User: How does a nanobody hold a surface crowded with negative charge that also exposes aromatic rings and a strand's backbone? The target is a DUF1292 domain-containing protein from Paenibacillaceae.

Target: MSSEDRAGTPERQSELRSRYGRQLALVSEDGSEEMYAIAAEYRLDGQVYAALQTSAMKKQDELAFFRVVPKEDGDFELDAVTDEDEWEAVAEAYDELLFSEEERS

Starting nanobody: ELQLVESGGGLVQAGGSLTVSCAASGFTSGIYFSGWSRQAPGKERELVAGIGKDGRTRYADTVKGRFTISRDNAKNTLYLQMNSLKPEDTAMYYCARTERNHRRPSIIRTYWGQGTQVTVSG

In silico complex, binder last:
Amino acid sequence: MSSEDRAGTPERQSELRSRYGRQLALVSEDGSEEMYAIAAEYRLDGQVYAALQTSAMKKQDELAFFRVVPKEDGDFELDAVTDEDEWEAVAEAYDELLFSEEERS
Amino acid sequence: ELQLVESGGGLVQAGGSLTVSCAASGFTSGIYFSGWSRQAPGKERELVAGIGKDGRTRYADTVKGRFTISRDNAKNTLYLQMNSLKPEDTAMYYCARTERNHRRPSIIRTYWGQGTQVTVSG
Repeated sequence: MSSEDRAGTPERQSELRSRYGRQLALVSEDGSEEMYAIAAEYRLDGQVYAALQTSAMKKQDELAFFRVVPKEDGDFELDAVTDEDEWEAVAEAYDELLFSEEERS
Repeated sequence: ELQLVESGGGLVQAGGSLTVSCAASGFTSGIYFSGWSRQAPGKERELVAGIGKDGRTRYADTVKGRFTISRDNAKNTLYLQMNSLKPEDTAMYYCARTERNHRRPSIIRTYWGQGTQVTVSG
């Protein structure tokens, strides 16, 4: 059982994975689709985030962070995390999850 | 381009100590995470220790209490002090540093060194 209400401690989530499986398509502003693998999904301070990679990004050791926002239709909106303070918190949370991955079930 | 060079690896007897280091050149101030990973023959690379921008350290359970990560920002050098070494610590040790992509700010990229071999004889 996790410690209740610890600020800044990420908690693994599976909302995207339950909805879409291991991969999802994101549509760019120009209408093109690209498949992203879900590398991680976690809640931090009440907000759900996802770390996503295309195959090309994985080969380049790149990862992108998105804010996961639920919609009324049961679908999700994914917003790129670009604000520096938000990005730092989200990236540090991801790194923390990597160190604890084998200890979670 | 950021370049990382590990050094300090070698052969050591079980129970011994060793410090490996990682010198960075081309380093930018945008690096927010630095760490050490290791890869033993036939196994996947695993995270061993990390240090964040604020200086918080993290360790894998298998090395906790025996290994210490530190950095010297003036020398752009990352260290891993390894004490109470065991044969299962034998691996190639890789330095990693992660920075934010300037052009695509939501993206991070991790840079790796070439590795330095640590061999612990039983």

Reply: The starting design answers each with different chemistry. Its Lys53 and Arg56 form salt bridges with target Glu88 and Glu96, while its Phe33 and Leu47 lie against target Phe99. Its CDR3 loop makes backbone hydrogen bonds with target Asp61, Leu63 and Phe65. Numbering is sequential along each chain, following no antibody scheme. All structures and binding outcomes here come from computation, not experiment.

User: Would serine in place of the binder's Pro105, with isoleucine in place of Thr110, tighten or loosen the grip?

Reply: Loosen it greatly, the prediction says. Originally, binder Pro105 grazes target Val81, Thr82 and Trp87, and binder Thr110 bonds backbone to backbone with target Asp61. The mutant cannot be placed reliably, so the cause is unclear.

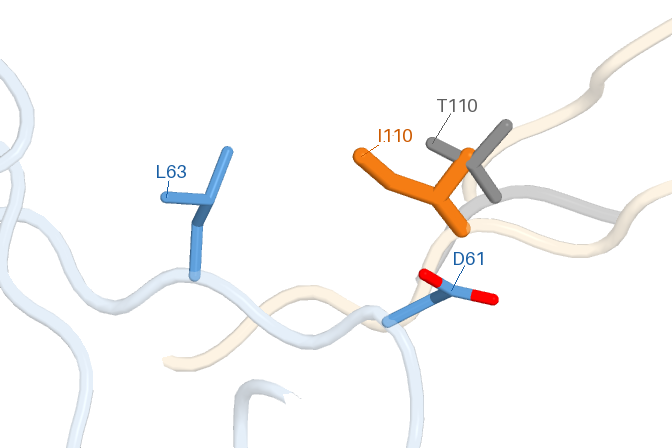
Isoleucine in place of Thr110 near target Asp61 and Leu63, with the old side chain gray, the new one orange and target residues blue. In every panel, a dashed line is a polar contact in that particular model; the text counts only contacts that most of the models share.

User: Briefly, what is the expected effect of valine in place of Ile107 and histidine in place of Thr110?

Reply: They are expected to diminish binding. Binder Ile107 rests against target Met57, Glu62 and Ala64. Valine is shorter and histidine bulkier than what they replace, but without a dependable structure neither can be blamed.

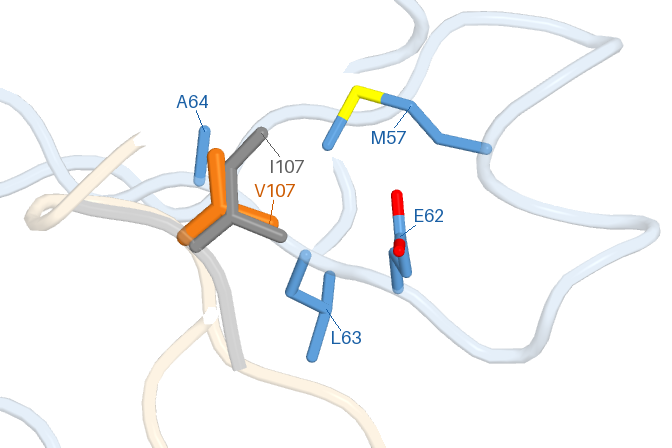
Valine in place of Ile107, near target Met57, Glu62, Leu63 and Ala64.

User: Do glycine in place of Arg58 and phenylalanine in place of Tyr59 make this binder stickier?

Reply: No, it is predicted to be much less sticky. In CDR2, Arg58 lies along target Glu96 and Phe99, while Tyr59 only brushes the latter. The new arrangement is uncertain, but removing the whole arginine side chain plausibly costs that packing.

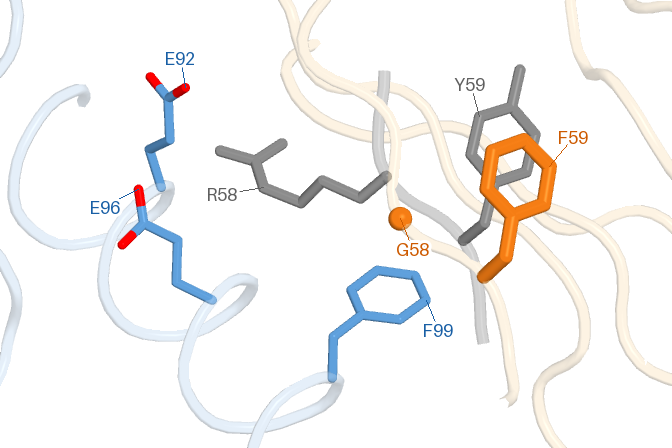
Glycine in place of Arg58 and phenylalanine in place of Tyr59, near target Glu92, Glu96 and Phe99.

User: With lysine in place of Tyr32 and aspartate in place of Ile108, would binding suffer?

Reply: Yes, predicted binding suffers. Both original residues touch target Trp87, and the isoleucine also meets target Leu63 and Phe65. No trustworthy complex emerges, though charged groups probably suit this hydrophobic patch poorly.

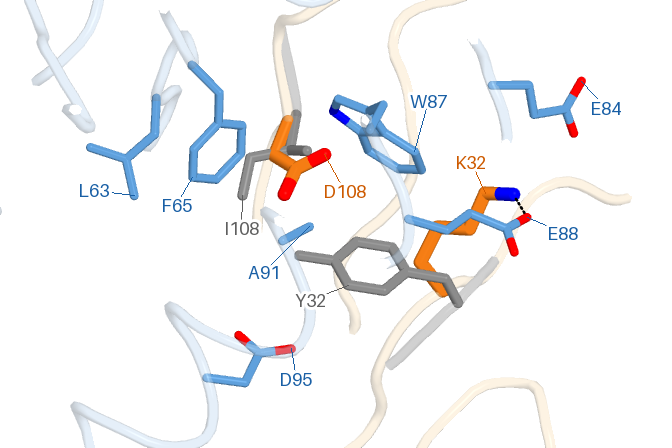
Aspartate in place of Ile108 and lysine in place of Tyr32, near target Leu63, Phe65 and Trp87.

User: In the model, does alanine in place of Ile108 tighten or loosen the complex?

Reply: It tightens the modelled complex greatly. Alanine gives up packing against target Leu63 and Phe65 but keeps the backbone bond to Leu63 and the contact with Trp87. Binder Pro105 and Ser106 gain backbone hydrogen bonds to that tryptophan, suggesting that a smaller side chain lets CDR3 settle better. This mutant becomes the best design so far.

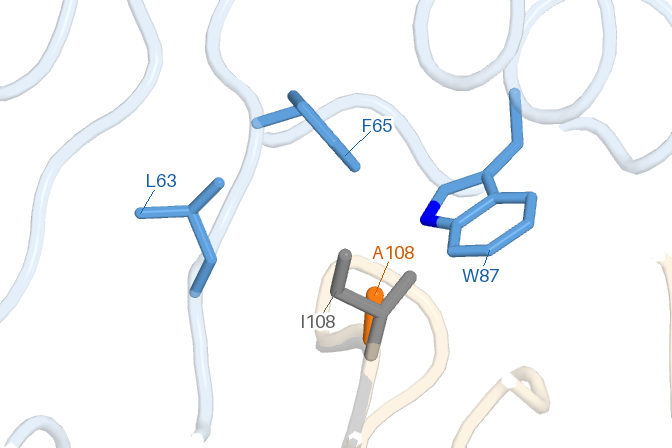
Alanine in place of Ile108, near target Leu63, Phe65 and Trp87.

User: Starting from that design, is a mutant with phenylalanine in place of Pro105 and lysine in place of Thr110 likely to gain or lose affinity?

Reply: It is predicted to lose a great deal. Binder Pro105 now sits against target Thr82 and bonds to target Trp87. Its rigid ring may shape the loop, but the mutant has no reliable placement to confirm that.

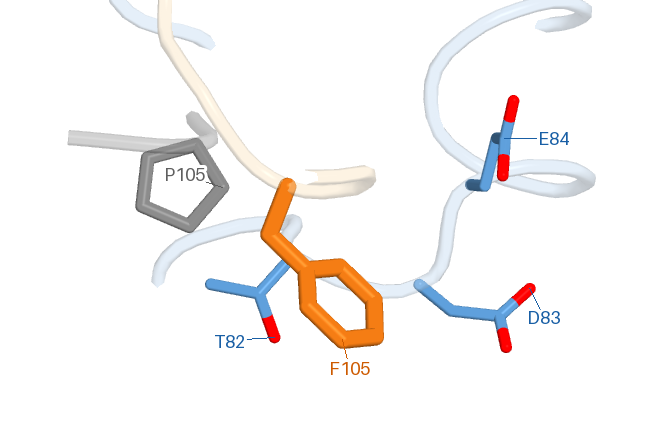
Phenylalanine in place of Pro105, laid onto the earlier design's pose near target Thr82, Asp83 and Glu84.

User: Would lysine in place of Phe33 and isoleucine in place of Pro105 tighten or loosen the grip?

Reply: Loosen it sharply, in the model. Lysine forms a salt bridge with target Asp95 but leaves target Phe99, and isoleucine loses proline's hold on target Thr82 and Trp87. The new charge pairing apparently cannot repay those losses.

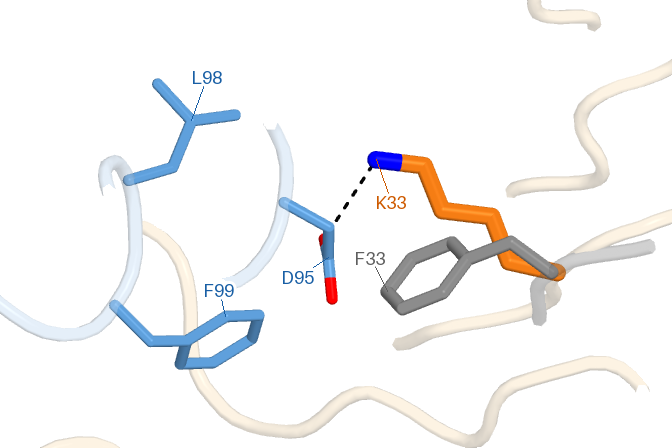
Lysine in place of Phe33, near target Asp95, Leu98 and Phe99.

User: What effect is expected from arginine in place of Lys53 and histidine in place of Arg58?

Reply: Binding is expected to diminish. Binder Arg53 preserves the salt bridge to target Glu88. Binder His58 still touches target Glu96 and Phe99 but loses the bridges to target Glu92 and Glu96. That is the likelier cause, since histidine is shorter and mostly uncharged.

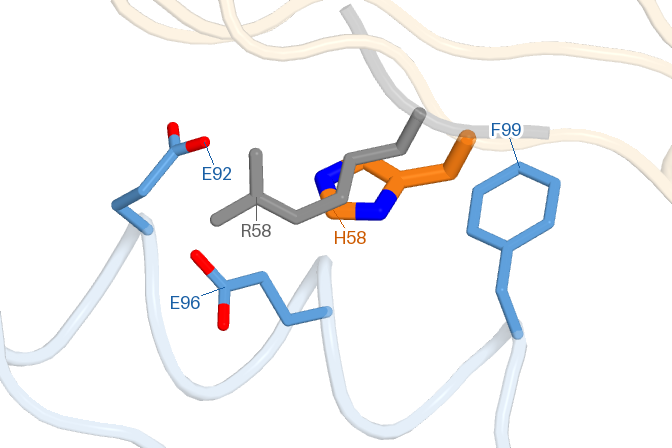
Histidine in place of Arg58, near target Glu92, Glu96 and Phe99.

User: Do aspartate in place of Arg100 and glutamine in place of Pro105 make the binder stickier?

Reply: No, far less sticky by prediction. Binder Arg100 bonds to the backbone of target Thr82 and lies against target Glu84 and Trp87. The mutant's position is unresolved; aspartate may be repelled here, and losing proline may add to the damage.

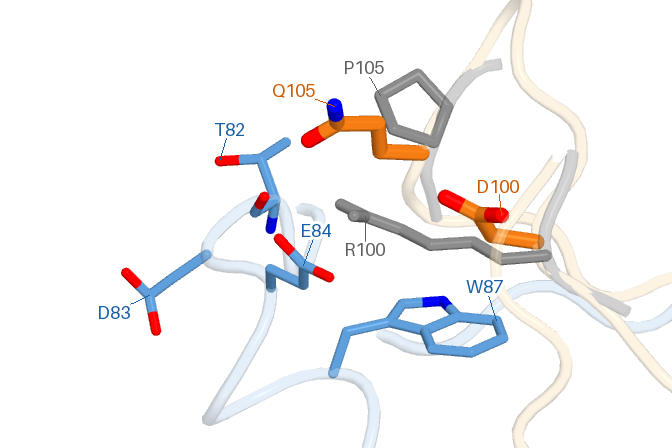
Aspartate in place of Arg100 and glutamine in place of Pro105, near target Thr82, Glu84 and Trp87.

User: With tryptophan in place of Ser106 and lysine in place of Thr110, would binding suffer?

Reply: No, it is predicted to hold steady. Both keep their backbone pairing. Tryptophan adds packing against target Ala64, Phe66, Val81 and Thr82, and lysine pairs with target Asp95. However, serine's bond to target Trp87 disappears, and binder Arg56 and Arg58 lose their bridges to target Glu92, perhaps cancelling the gains. Neither substitution is kept.

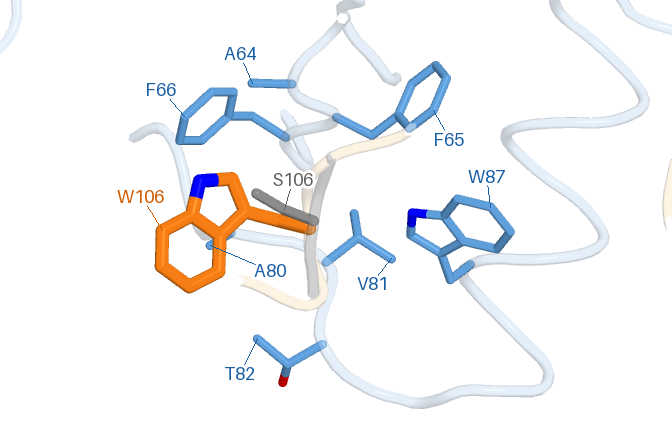
Tryptophan in place of Ser106, near target Ala64, Phe66, Ala80, Val81 and Thr82.

User: Do glutamate in place of Phe33 and tryptophan in place of Ala108 tighten or loosen the modelled complex?

Reply: They loosen the modelled complex greatly. Glutamate abandons target Phe99 and puts negative charge beside target Asp95. Tryptophan touches more than alanine does, reaching target Ala91 and Tyr94, yet binder Pro105 and Ser106 lose their bonds to target Trp87. Repulsion and crowding may both contribute.

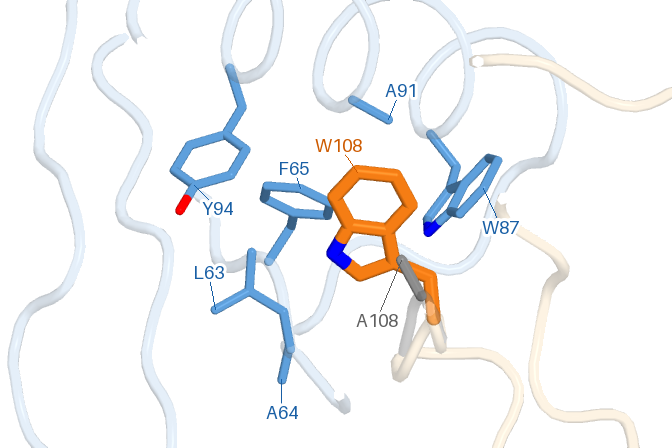
Tryptophan in place of Ala108, near target Leu63, Phe65, Trp87, Ala91 and Tyr94.

User: Assess whether arginine in place of Phe33, with tyrosine in place of Gly50, is likely to gain or lose affinity.

Reply: A large loss is predicted. Arginine bridges to target Asp95 but leaves Phe99. Tyrosine covers target Asp95, Glu96 and Phe99, where glycine hardly made contact. Meanwhile binder Tyr32 comes away from target Trp87 and Ala91, so the new side chains may displace their neighbors.

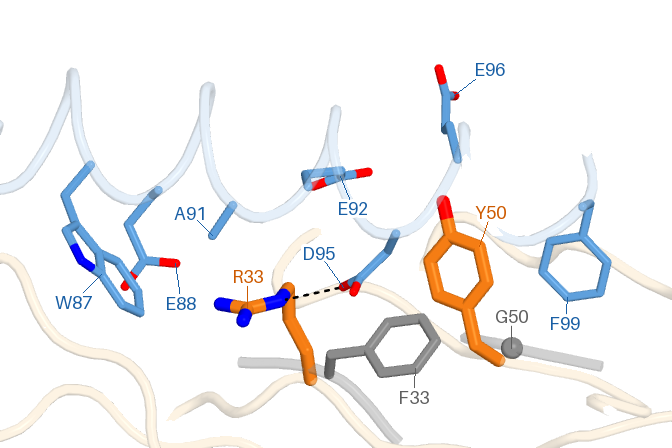
Arginine in place of Phe33 and tyrosine in place of Gly50, near target Glu92, Asp95, Glu96 and Phe99.

User: Would leucine in place of Ser106 and valine in place of Ile107 tighten or loosen the grip?

Reply: Likely neither, according to the prediction. Leucine packs against target Thr82 and Trp87 but loses serine's backbone bond with target Phe65, and valine no longer reaches target Ala64. Binder Asp54 also escapes the like charge of target Glu92, which may help balance the losses. This mutant is set aside.

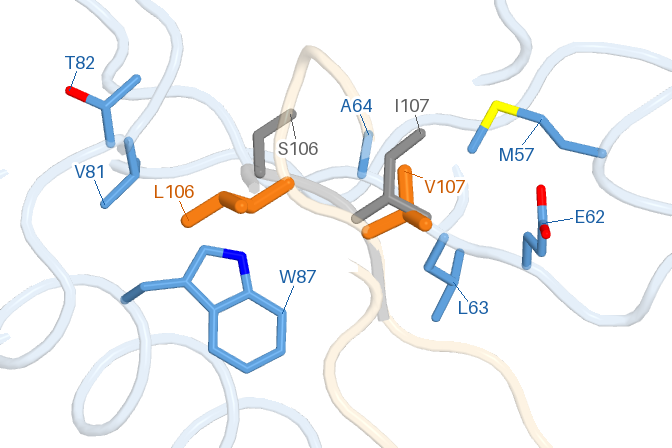
Leucine in place of Ser106 and valine in place of Ile107, near target Met57, Glu62, Thr82 and Trp87.

User: In short, what should glutamate in place of His102 and valine in place of Ile107 do to binding?

Reply: They are expected to enhance it. Binder position 102 has no lasting target contact before or after, and valine here retains isoleucine's partners. Binder Arg58 gains a salt bridge with target Asp95, but the local contacts do not explain the improvement. Both substitutions join the best design so far.

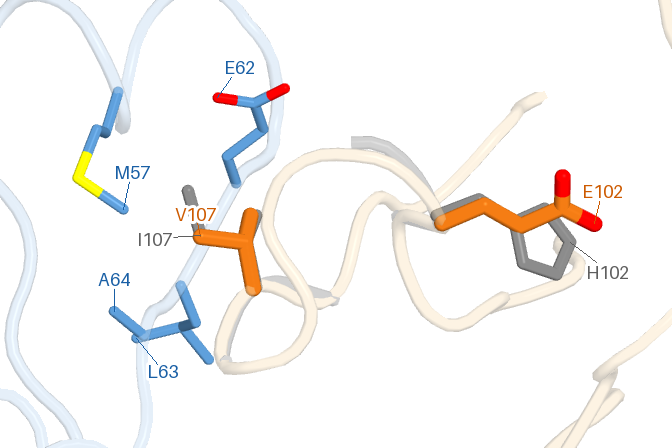
Valine in place of Ile107 and glutamate in place of His102, with target Met57, Glu62 and Ala64.

User: Do methionine in place of Tyr59 and aspartate in place of Pro105 make that design stickier?

Reply: No, it is computed to be less sticky. Methionine, like tyrosine, only skims target Phe99. Aspartate stays against target Thr82 but drops the bond to target Trp87, and binder Arg58 loses its bridge to target Asp95. Either loss could matter.

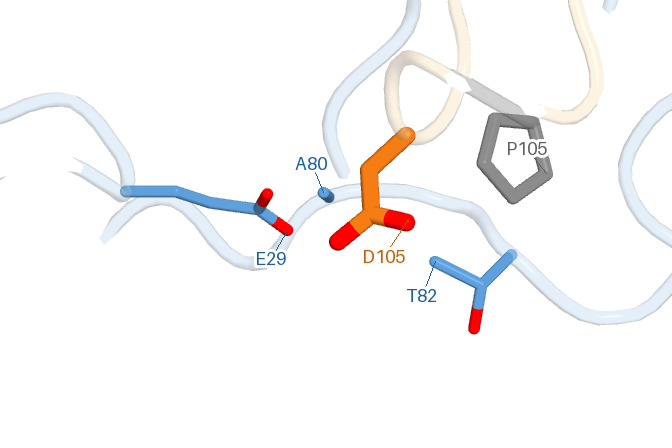
Aspartate in place of Pro105, with target Glu29, Ala80 and Thr82.

User: With valine in place of Tyr32 and histidine in place of Lys53, would binding suffer?

Reply: No, modelled binding stays about level. In this design neither tyrosine nor valine contacts the target steadily. Histidine gives up lysine's salt bridge with target Glu88, suggesting that this bridge is dispensable. The best design so far is unchanged.

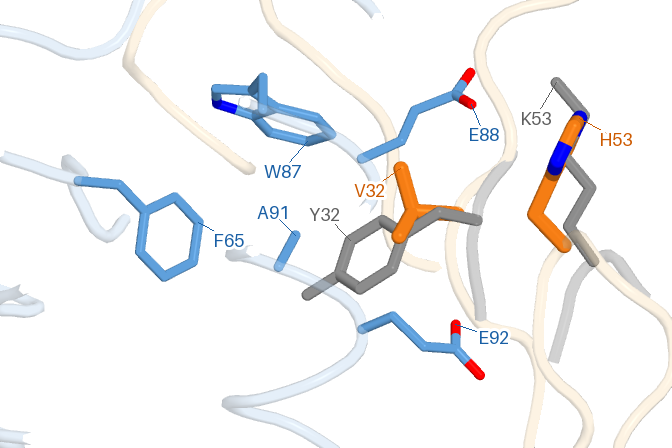
Histidine in place of Lys53 and valine in place of Tyr32, with target Trp87, Glu88 and Glu92.

User: In the model, do asparagine in place of Arg100 and glutamine in place of Pro105 tighten or loosen the complex?

Reply: The predicted complex is far looser. Both new residues still engage target Trp87, but both lose their contact with target Thr82, and asparagine misses target Glu84. No negative charge is introduced, so arginine's reach and charge, proline's shape, or both seem important.

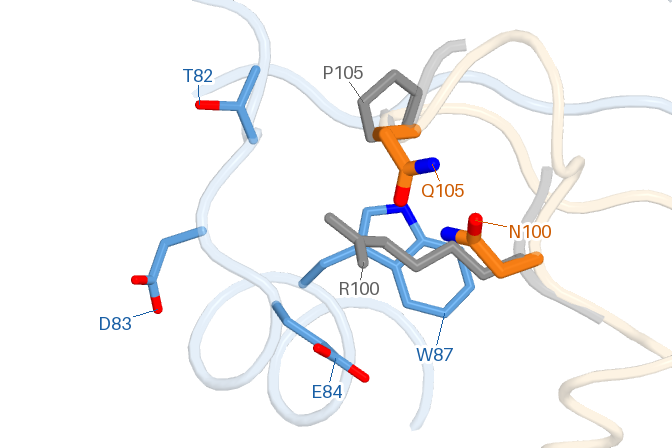
Glutamine in place of Pro105 and asparagine in place of Arg100, near target Thr82, Glu84 and Trp87.

User: Is a mutant with isoleucine in place of Tyr32 and phenylalanine in place of Gly52 likely to gain or lose affinity?

Reply: It is predicted to gain affinity. Neither old residue has a steady contact, whereas isoleucine nestles against target Trp87, Glu88 and Ala91, and phenylalanine lies across target Glu92, Asp95 and Glu96. Binder Ala108 also reaches target Phe65. The added packing apparently outweighs the bridges that binder Arg58 loses to target Glu92 and Asp95. Both substitutions are kept.

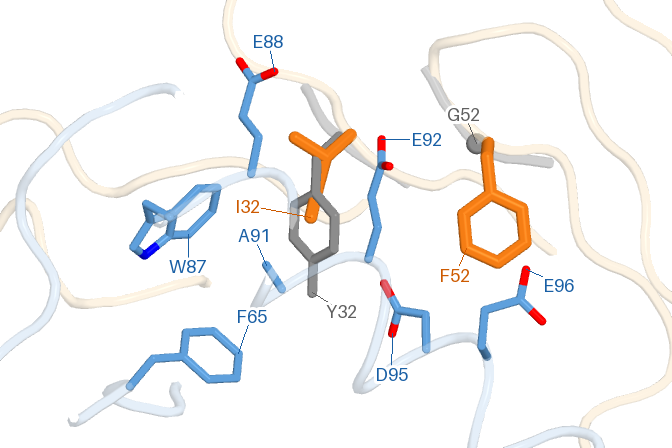
Isoleucine in place of Tyr32 and phenylalanine in place of Gly52, near target Trp87, Ala91, Glu92 and Asp95.

User: Which design is best overall, and what does this target want from a binder?

Reply: The best carries Ile32, Phe52, Glu102, Val107 and Ala108. It is predicted to bind far better than the start, with a confidently modelled interface.

Its sequence: ELQLVESGGGLVQAGGSLTVSCAASGFTSGIIFSGWSRQAPGKERELVAGIFKDGRTRYADTVKGRFTISRDNAKNTLYLQMNSLKPEDTAMYYCARTERNERRPSVARTYWGQGTQVTVSG

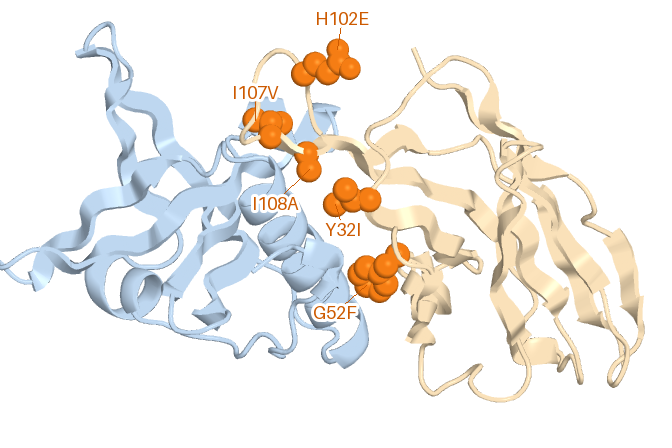
The whole final complex, with the target pale blue, the binder pale orange and side chains that differ from the start as orange spheres.

The predictions favor a CDR3 whose positions 106, 108 and 110 pair with the backbone of target Phe65, Leu63 and Asp61. Binder position 108 does best small, and alanine there is the only substitution whose benefit is isolated. Binder positions 106 and 110 can accept larger side chains in some combinations, and 107 suits a modest aliphatic one. Around target Thr82 and Trp87, the binder's Arg100 and Pro105 appear worth keeping: every mutant replacing either fares worse, though each carries a second substitution.

Along the target's helix, the predictions favor hydrophobic packing from binder Ile32, Phe33, Leu47 and Phe52, flanked by long, positive Arg56 and Arg58 reaching the target's glutamates. They disfavor charge of either sign at binder position 33, bulk or charge at 108, and shorter side chains at 58 and 100. Even on this acidic surface, a new salt bridge seems a poor trade for aromatic packing against target Phe99.